The target is a DUF6908 domain-containing protein from Alphaproteobacteria.

Target sequence: MLYETIYRKLDRLGAIAAIQSGKDYDKSHIGEPFMDLNMDVLERRADTIVIALSHYFQQNGDLCADPDMEIRIYPERAMAEALTFQQAIPPLYREVYPAPGKVVPELKRELNDFLNLWLNNCLRQGHRFTEAA

Starting nanobody, numbered sequentially like the target: QVQLQESGGGLVQPGGSLRLSCTASESLSNIDRIGWYRQISGKERELVARIKFRVDVTDYSDSVKGRFTITRDNTKNTVYLQMNSLKRGDTAVYYCNARVFTSSGVQHIWGQGTQVTVSS

Computed backbone of the complex, before any changes:
């Protein structure tokens, strides 16, 4: 299933181990031509964790998202899902859940498909977060 | 380097109000987002409210929706947290956090924290 596949890719990336070790931020650096992959832990609850996963590039001295996605992780169910998508050029912002009790179903499919592909690309490029010591 | 200074904490009775301030040493336009977090004694730090400046979006935790409001004043480089209808369970150290992107990557800057105590 898609959401379990997303979770397994986050696990292969080392994101799950980094989160469980208590890190609130980690970065994977491979070097040019590949952008760094950044992970920020945004929220920790008993049954879910929310992170931001991002690439940024520099344009005219400004760092620009390409992309920045918020992801909800369900550790007990071994599932993860896309919540938001943000990019700088062209400017774009999308929310799967724009209000309490509301979902944009076509966007949910699109952003989770994109997240799955993006994670595969990160893994193929050799991205890996640092595991806990 | 961005620095954050919180103020406005204190002792208040249940049902009362407080306004917290978080002032950045740089323009808010150079910051990706600012959030208020709190640490209730014996618990992990949790998000309370945040502003994502690039998309002008605010978010709130479920526990504070309808009671707390996050706003900004760009001319003072300040983000405010208006806390109304305070409950004993809101007692915590409140921290301001900025997510900043630099040439060397993502940085999270934390303020020193301000104590909010709701007690009769």
């Amino acid at each position: 299933m898609l959401y379990e596949t997303i979770y397994r890719k986050l696990d292969r990336l080392g994101a799950i181990a980094a989160i469980q070790s208590g890190k609130d931020y980690d970065k994977s650096h491979i070097g040019e031509p590949f952008m760094d992959l950044n992970m920020d832990v945004l929220e920790r609850r008993a049954d879910t964790i929310v992170i931001a996963l991002s690439h940024y590039f520099q344009q005219n001295g400004d760092l620009c998202a390409d992309p920045d996605m918020e992801i909800r992780i369900y550790p007990e169910r071994a599932m993860a899902e896309a919540l938001t998508f943000q990019q700088a050029i062209p400017p774009l912002y999308r929310e799967v859940y724009p209000a309490p009790g509301k979902v944009v179903p076509e966007l949910k499919r699109e952003l989770n498909d994109f997240l799955n592909l993006w994670l595969n690309n990160c893994l193929r490029q050799g991205h890996r977060f640092t595991e806990a010591a | 380097q961005v620095q954050l200074q919180e103020s406005g904490g204190g002792l208040v009775q249940p049902g009362g109000s407080l306004r917290l301030s978080c002032t950045a040493s740089e323009s808010l336009s150079n910051i990706d987002r600012i959030g208020w977090y709190r640490q209730i004694s014996g618990k992990e730090r949790e998000l309370v409210a945040r502003i994502k400046f690039r998309v002008d979006v605010t978010d709130y935790s479920d526990s504070v929706k309808g009671r707390f409001t996050i706003t900004r004043d760009n001319t003072k480089n300040t983000v405010y947290l208006q806390m109304n209808s305070l409950k004993r369970g809101d007692t915590a150290v409140y921290y301001c956090n900025a997510r900043v992107f630099t040439s060397s990557g993502v940085q999270h800057i934390w303020g020193q924290g301000t104590q909010v105590t709701v007690s009769s």

All structures and outcomes here come from computational prediction, and none has been measured in an experiment.

## Trial 1: R to K at position 99

Changing R to K at position 99, in the binder's CDR3, gives a predicted loss against the starting design, which is the first reference. R99 lies against target D40 and forms salt bridges with both D40 and D68. The variant cannot be placed reliably on the target, so its contacts are unknown. Lysine keeps the charge, which suggests that arginine's broad guanidinium group matters for spanning the two carboxylates.

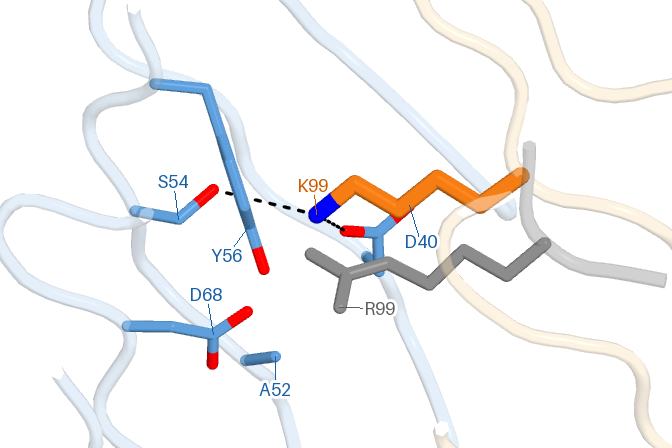
R to K at binder position 99, with the old side chain in gray, the new one in orange, and target D40, A52, S54, Y56 and D68 in blue. Throughout, dashed lines are the polar contacts of just the one model drawn; the text counts only contacts that most of the models share.

## Trial 2: R to E at position 99

With R to E at position 99, the modelled interface deteriorates sharply. No dependable binding geometry emerges. The edit puts a negative charge where arginine pairs with target D40 and D68, so attraction probably turns into repulsion.

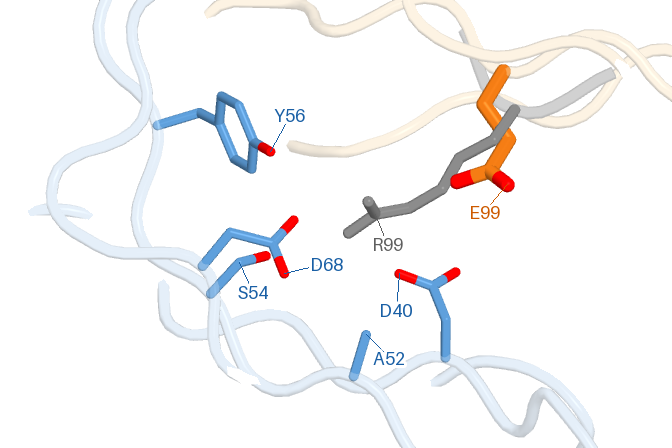
R to E at binder position 99, near target D40 and D68.

## Trial 3: V to P at position 57

In CDR2, V to P at position 57 brings a large predicted loss. The valine rests against target Y93, while the variant's placement is uncertain. Proline restricts the backbone and removes its amide hydrogen, so it may distort the segment that also carries binder K52 and V55, the other partners of Y93.

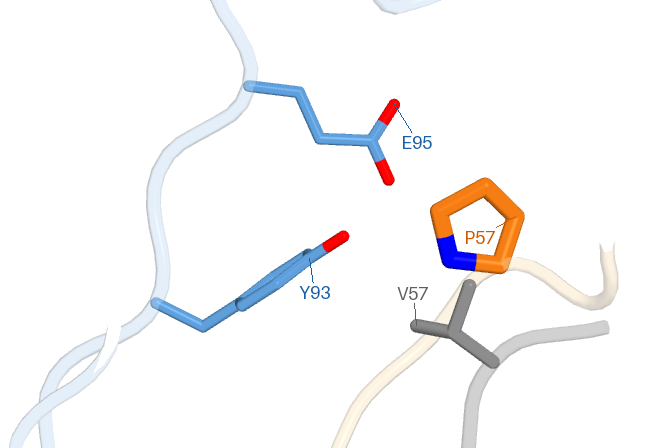
V to P at binder position 57, overlaid on the reference pose beside target Y93 and E95.

## Trial 4: R to P at position 99

A large predicted loss follows R to P at position 99. Proline cannot replace the salt bridges to target D40 and D68, and it may also bend the base of CDR3. Without a trustworthy model of the complex, these effects cannot be separated.

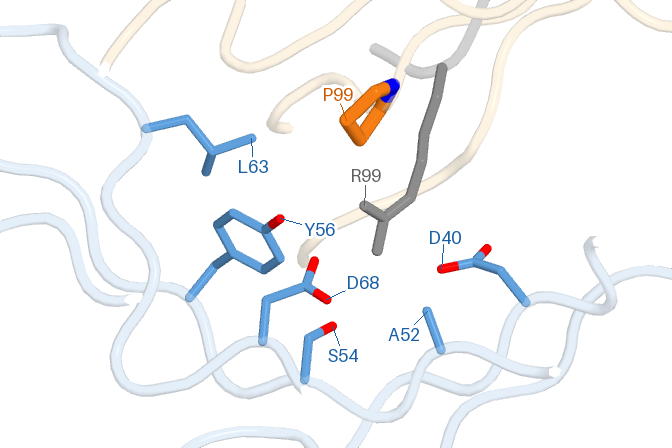
R to P at binder position 99, with target D40, Y56, L63 and D68.

## Trial 5: R to K at position 54

The modelled interface improves greatly with R to K at position 54, in CDR2. The arginine donates a hydrogen bond to the backbone of target L63, whereas the lysine only grazes target Q86. New contacts appear elsewhere: binder D62 meets target P100, binder V106 reaches target D40, and the backbone of binder S104 hydrogen bonds to target Y25.

Since lysine itself touches so little, the benefit may come from releasing the arginine's hold and letting the whole nanobody settle better. This variant becomes the reference.

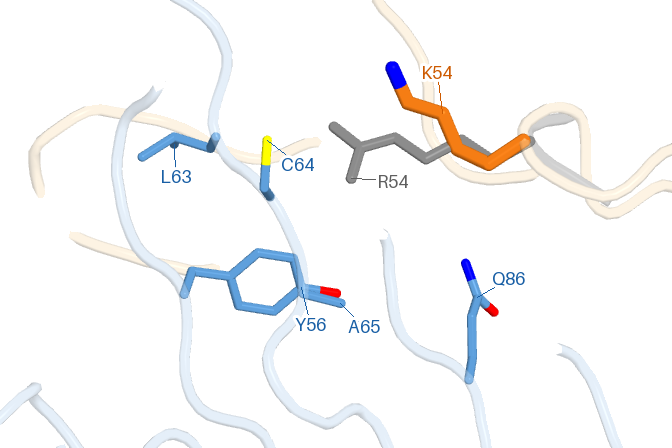
R to K at binder position 54, with target L63, C64, A65 and Q86.

## Trial 6: R to L at position 99

On the new reference, R to L at position 99 causes a large predicted loss. Leucine offers bulk but no charge or side-chain hydrogen bonds for target D40 and D68, and the prediction settles on no reliable arrangement. Together with the other replacements here, this suggests that the site needs both the charge and the shape of arginine.

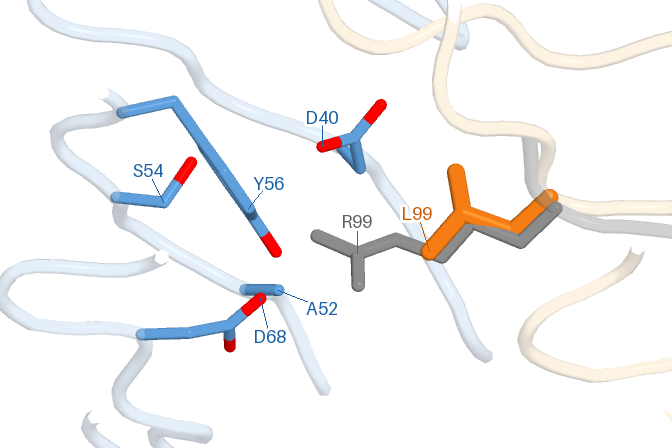
R to L at binder position 99, near target D40, S54 and D68.

## Trial 7: V to N at position 57

Changing V to N at position 57 leaves the modelled interface about the same. Asparagine keeps the contact with target Y93 and adds a hydrogen bond to target E95, which may only repay the cost of taking polar groups out of water. This tolerance suggests that the earlier loss is a matter of proline's backbone. The reference keeps V57.

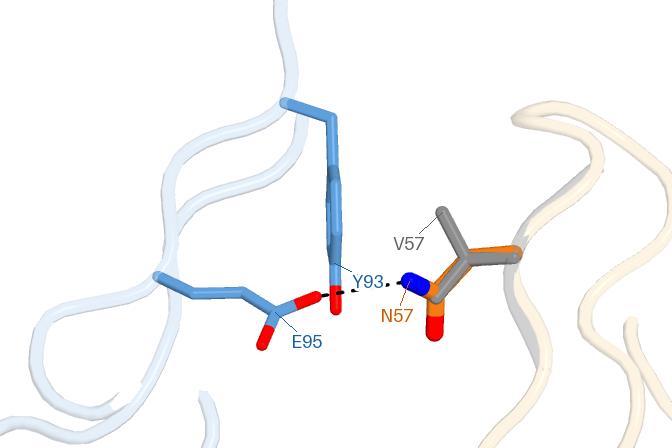
V to N at binder position 57, beside target Y93 and E95.

## Trial 8: H to N at position 108

In CDR3, H to N at position 108 makes the modelled interface deteriorate markedly. Histidine both hydrogen bonds to target D40 and presses against it, while asparagine keeps only the bond. Binder S104 and V106 lose their contacts with target Y25, and binder D62 leaves target P100.

New contacts from binder E44, R99 and V106 to target R44, S54 and Y56, respectively, do not compensate. The ring seems to provide a fit that a hydrogen bond alone cannot.

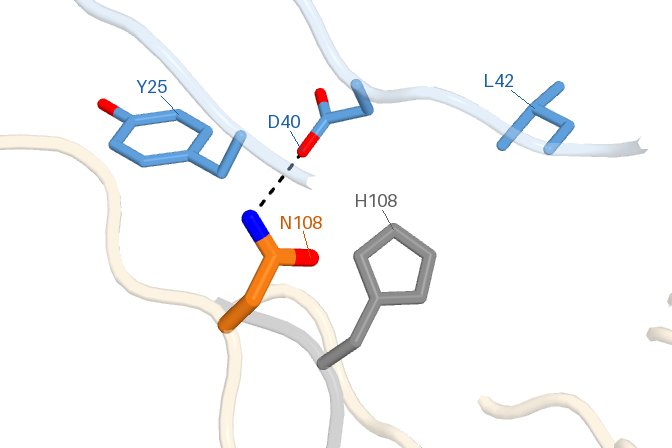
H to N at binder position 108, with target Y25, D40 and L42.

## Trial 9: R to K at position 50

The edit R to K at position 50, in CDR2, produces a large predicted loss. Either residue forms a salt bridge with target E70, so that contact does not explain the result. Elsewhere, hydrogen bonds from binder K52 to target Y93 and from binder S104 to target Y25 disappear, and binder V106 leaves target D40. Binder D32, R99 and H108 gain contacts, but the shorter lysine may hold E70 at the price of a poorer overall fit.

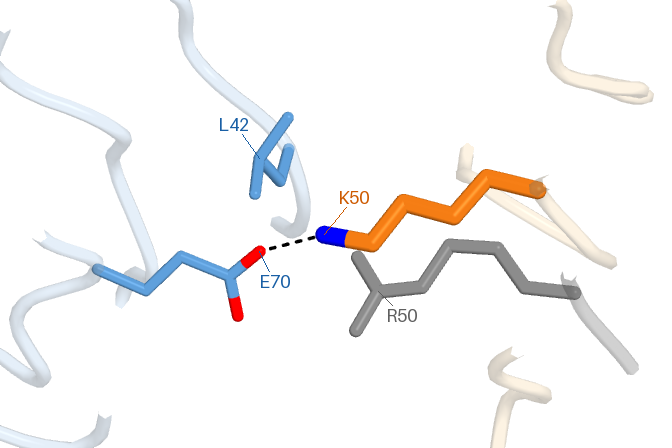
R to K at binder position 50, beside target L42 and E70.

## Trial 10: V to S at position 106

The modelled interface deteriorates steeply after V to S at position 106, in CDR3. Valine nestles against target Y25, N38 and D40. Serine still touches Y25, adds target Y56 and hydrogen bonds to D40 and Y56, but gives up N38. The added polar bonds apparently cannot replace the close fit of a branched, nonpolar side chain.

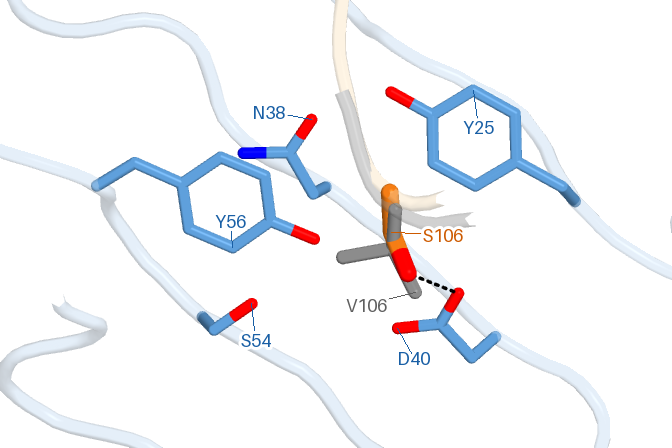
V to S at binder position 106, among target Y25, N38, D40 and Y56.

## Trial 11: V to R at position 106

Changing V to R at position 106 gives a large predicted loss. The arginine abandons target Y25 and N38 and forms salt bridges with target D40 and D68, the partners of binder R99. The nanobody shifts, and its R50 and K52 both lose their salt bridges to target E70. A second arginine at this acidic patch seems to pull the binder away from pairings it already has.

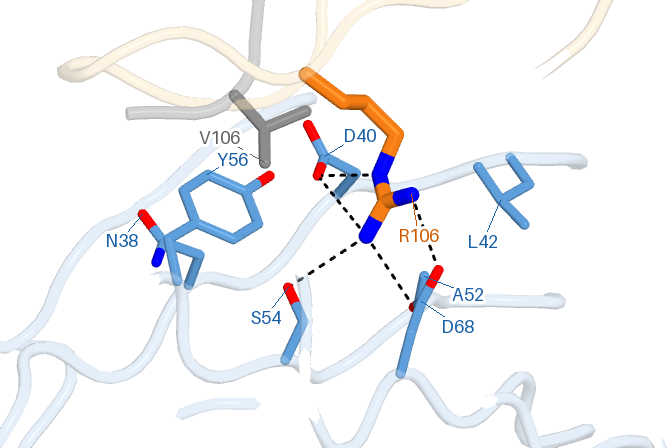
V to R at binder position 106, with target N38, D40, S54, Y56 and D68.

## Trial 12: H to I at position 108

With H to I at position 108, the predicted loss is large. Isoleucine's side chain cannot make histidine's hydrogen bond to target D40, and the variant has no reliable placement. Read alongside the asparagine result, this suggests that the position needs both a polar group and the ring's shape.

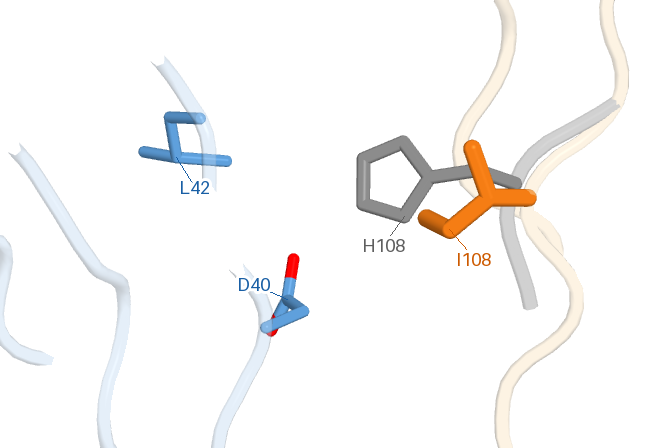
H to I at binder position 108, overlaid on the reference pose near target D40 and L42.

## Trial 13: S to G at position 104

The modelled interface is essentially unchanged by S to G at position 104, in CDR3. Serine hydrogen bonds to target Y25 and K27 through its backbone, and glycine retains the bond to K27. Both the side chain and the Y25 bond therefore look dispensable, so losing that bond is unlikely to explain trials 8 to 10 by itself. The reference keeps S104.

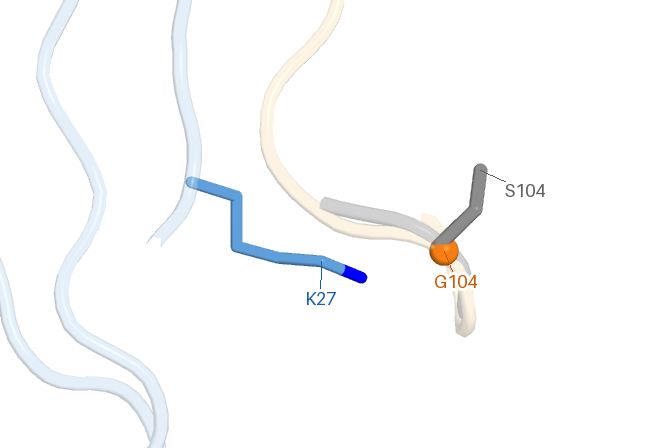
S to G at binder position 104, beside target K27.

## Trial 14: D to G at position 56

In CDR2, D to G at position 56 yields no clear predicted gain or loss. Neither residue engages the target consistently, which probably explains the tolerance. The backbone bond from binder S104 to target Y25 again disappears at no evident cost. The edit is not carried forward.

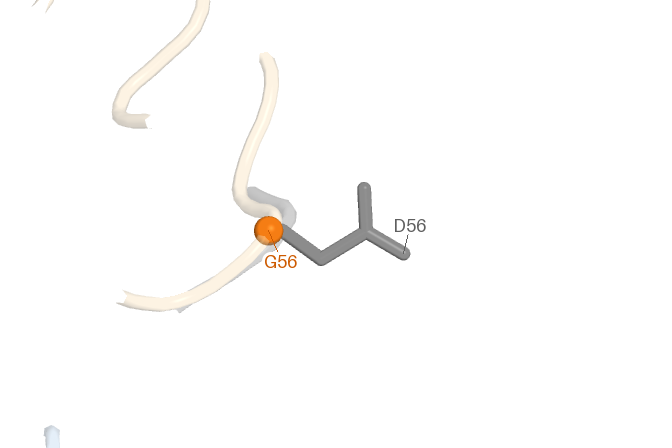
D to G at binder position 56, with no target residue near enough to draw.

## Trial 15: V to I at position 100

A predicted gain comes from V to I at position 100, in CDR3. Neither side chain makes a lasting contact with the target, so contacts do not explain it. The larger residue might support the loop between binder R99 and F101, but that is conjecture. I100 joins K54 in the reference.

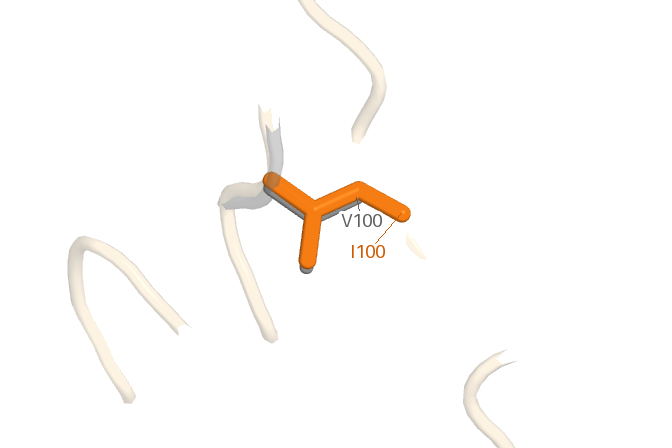
V to I at binder position 100, with no target residue close enough to show.

## Trial 16: F to L at position 101

With F to L at position 101, in CDR3, the modelled interface improves. Both residues sit against target Y56 and L63, so this nonpolar patch does not appear to need an aromatic partner. The smaller leucine may simply fit it more comfortably. L101 is carried into the reference.

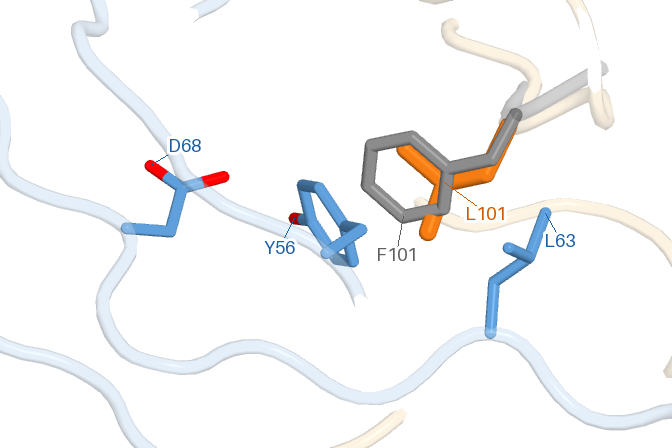
F to L at binder position 101, with target Y56, L63 and D68.

## Trial 17: K to V at position 54

Changing K to V at position 54 results in a predicted loss. Lysine only brushes target L63 and Q86 in the reference, whereas valine leans on target A88. Binder V55 also gains target P91, and binder D59 no longer sits near the similarly charged target E95.

These changes look favorable and do not account for the loss. Since lysine outperforms both arginine and valine, a flexible side chain that engages only lightly may suit this position.

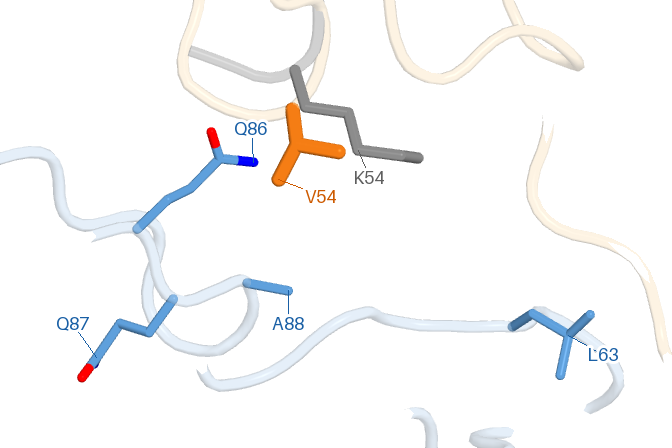
K to V at binder position 54, near target L63, Q86, Q87 and A88.

## The resulting design

The best design overall combines R to K at position 54, V to I at position 100 and F to L at position 101. It shows a large predicted gain over the start, and its interface is modelled with confidence.

Final sequence: QVQLQESGGGLVQPGGSLRLSCTASESLSNIDRIGWYRQISGKERELVARIKFKVDVTDYSDSVKGRFTITRDNTKNTVYLQMNSLKRGDTAVYYCNARILTSSGVQHIWGQGTQVTVSS

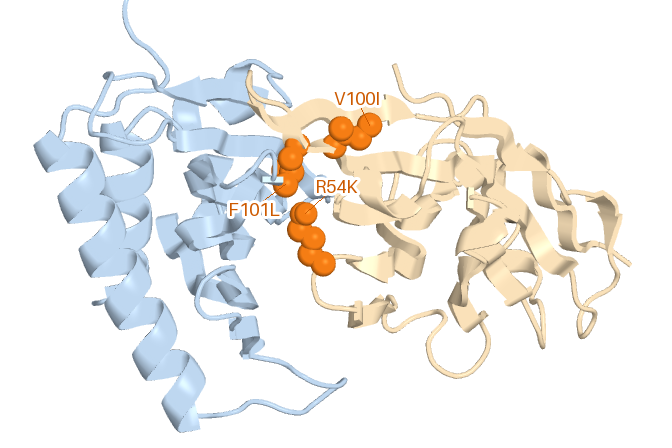
The final complex, with the target in pale blue, the binder in pale orange, and the changed side chains K54, I100 and L101 as orange spheres.

## What this target wants

The predictions favor precisely placed positive charges facing the target's acidic strands. Binder R99 bridges target D40 and D68, binder R50 and K52 pair with target E70, and binder R33 reaches both D68 and E70. Arginine is preferred even to lysine at positions 50 and 99, while positions 33 and 52 are untested.

Around these charges, the models favor histidine at binder position 108 against target D40, valine at 106 against target Y25, N38 and D40, and leucine at 101 against target Y56 and L63. Binder V55 and V57 cover target Y93, with asparagine also tolerated at 57. Lysine at 54 and isoleucine at 100 bring predicted gains despite little or no direct contact, and positions 56 and 104 accept glycine.

The predictions argue against replacing binder R99, R50 or H108, and against proline at 57, serine or arginine at 106, and arginine or valine at 54. An added hydrogen bond or salt bridge is not enough to justify an edit, because the modelled interface appears to depend more on preserving the fit of CDR2 and CDR3 together.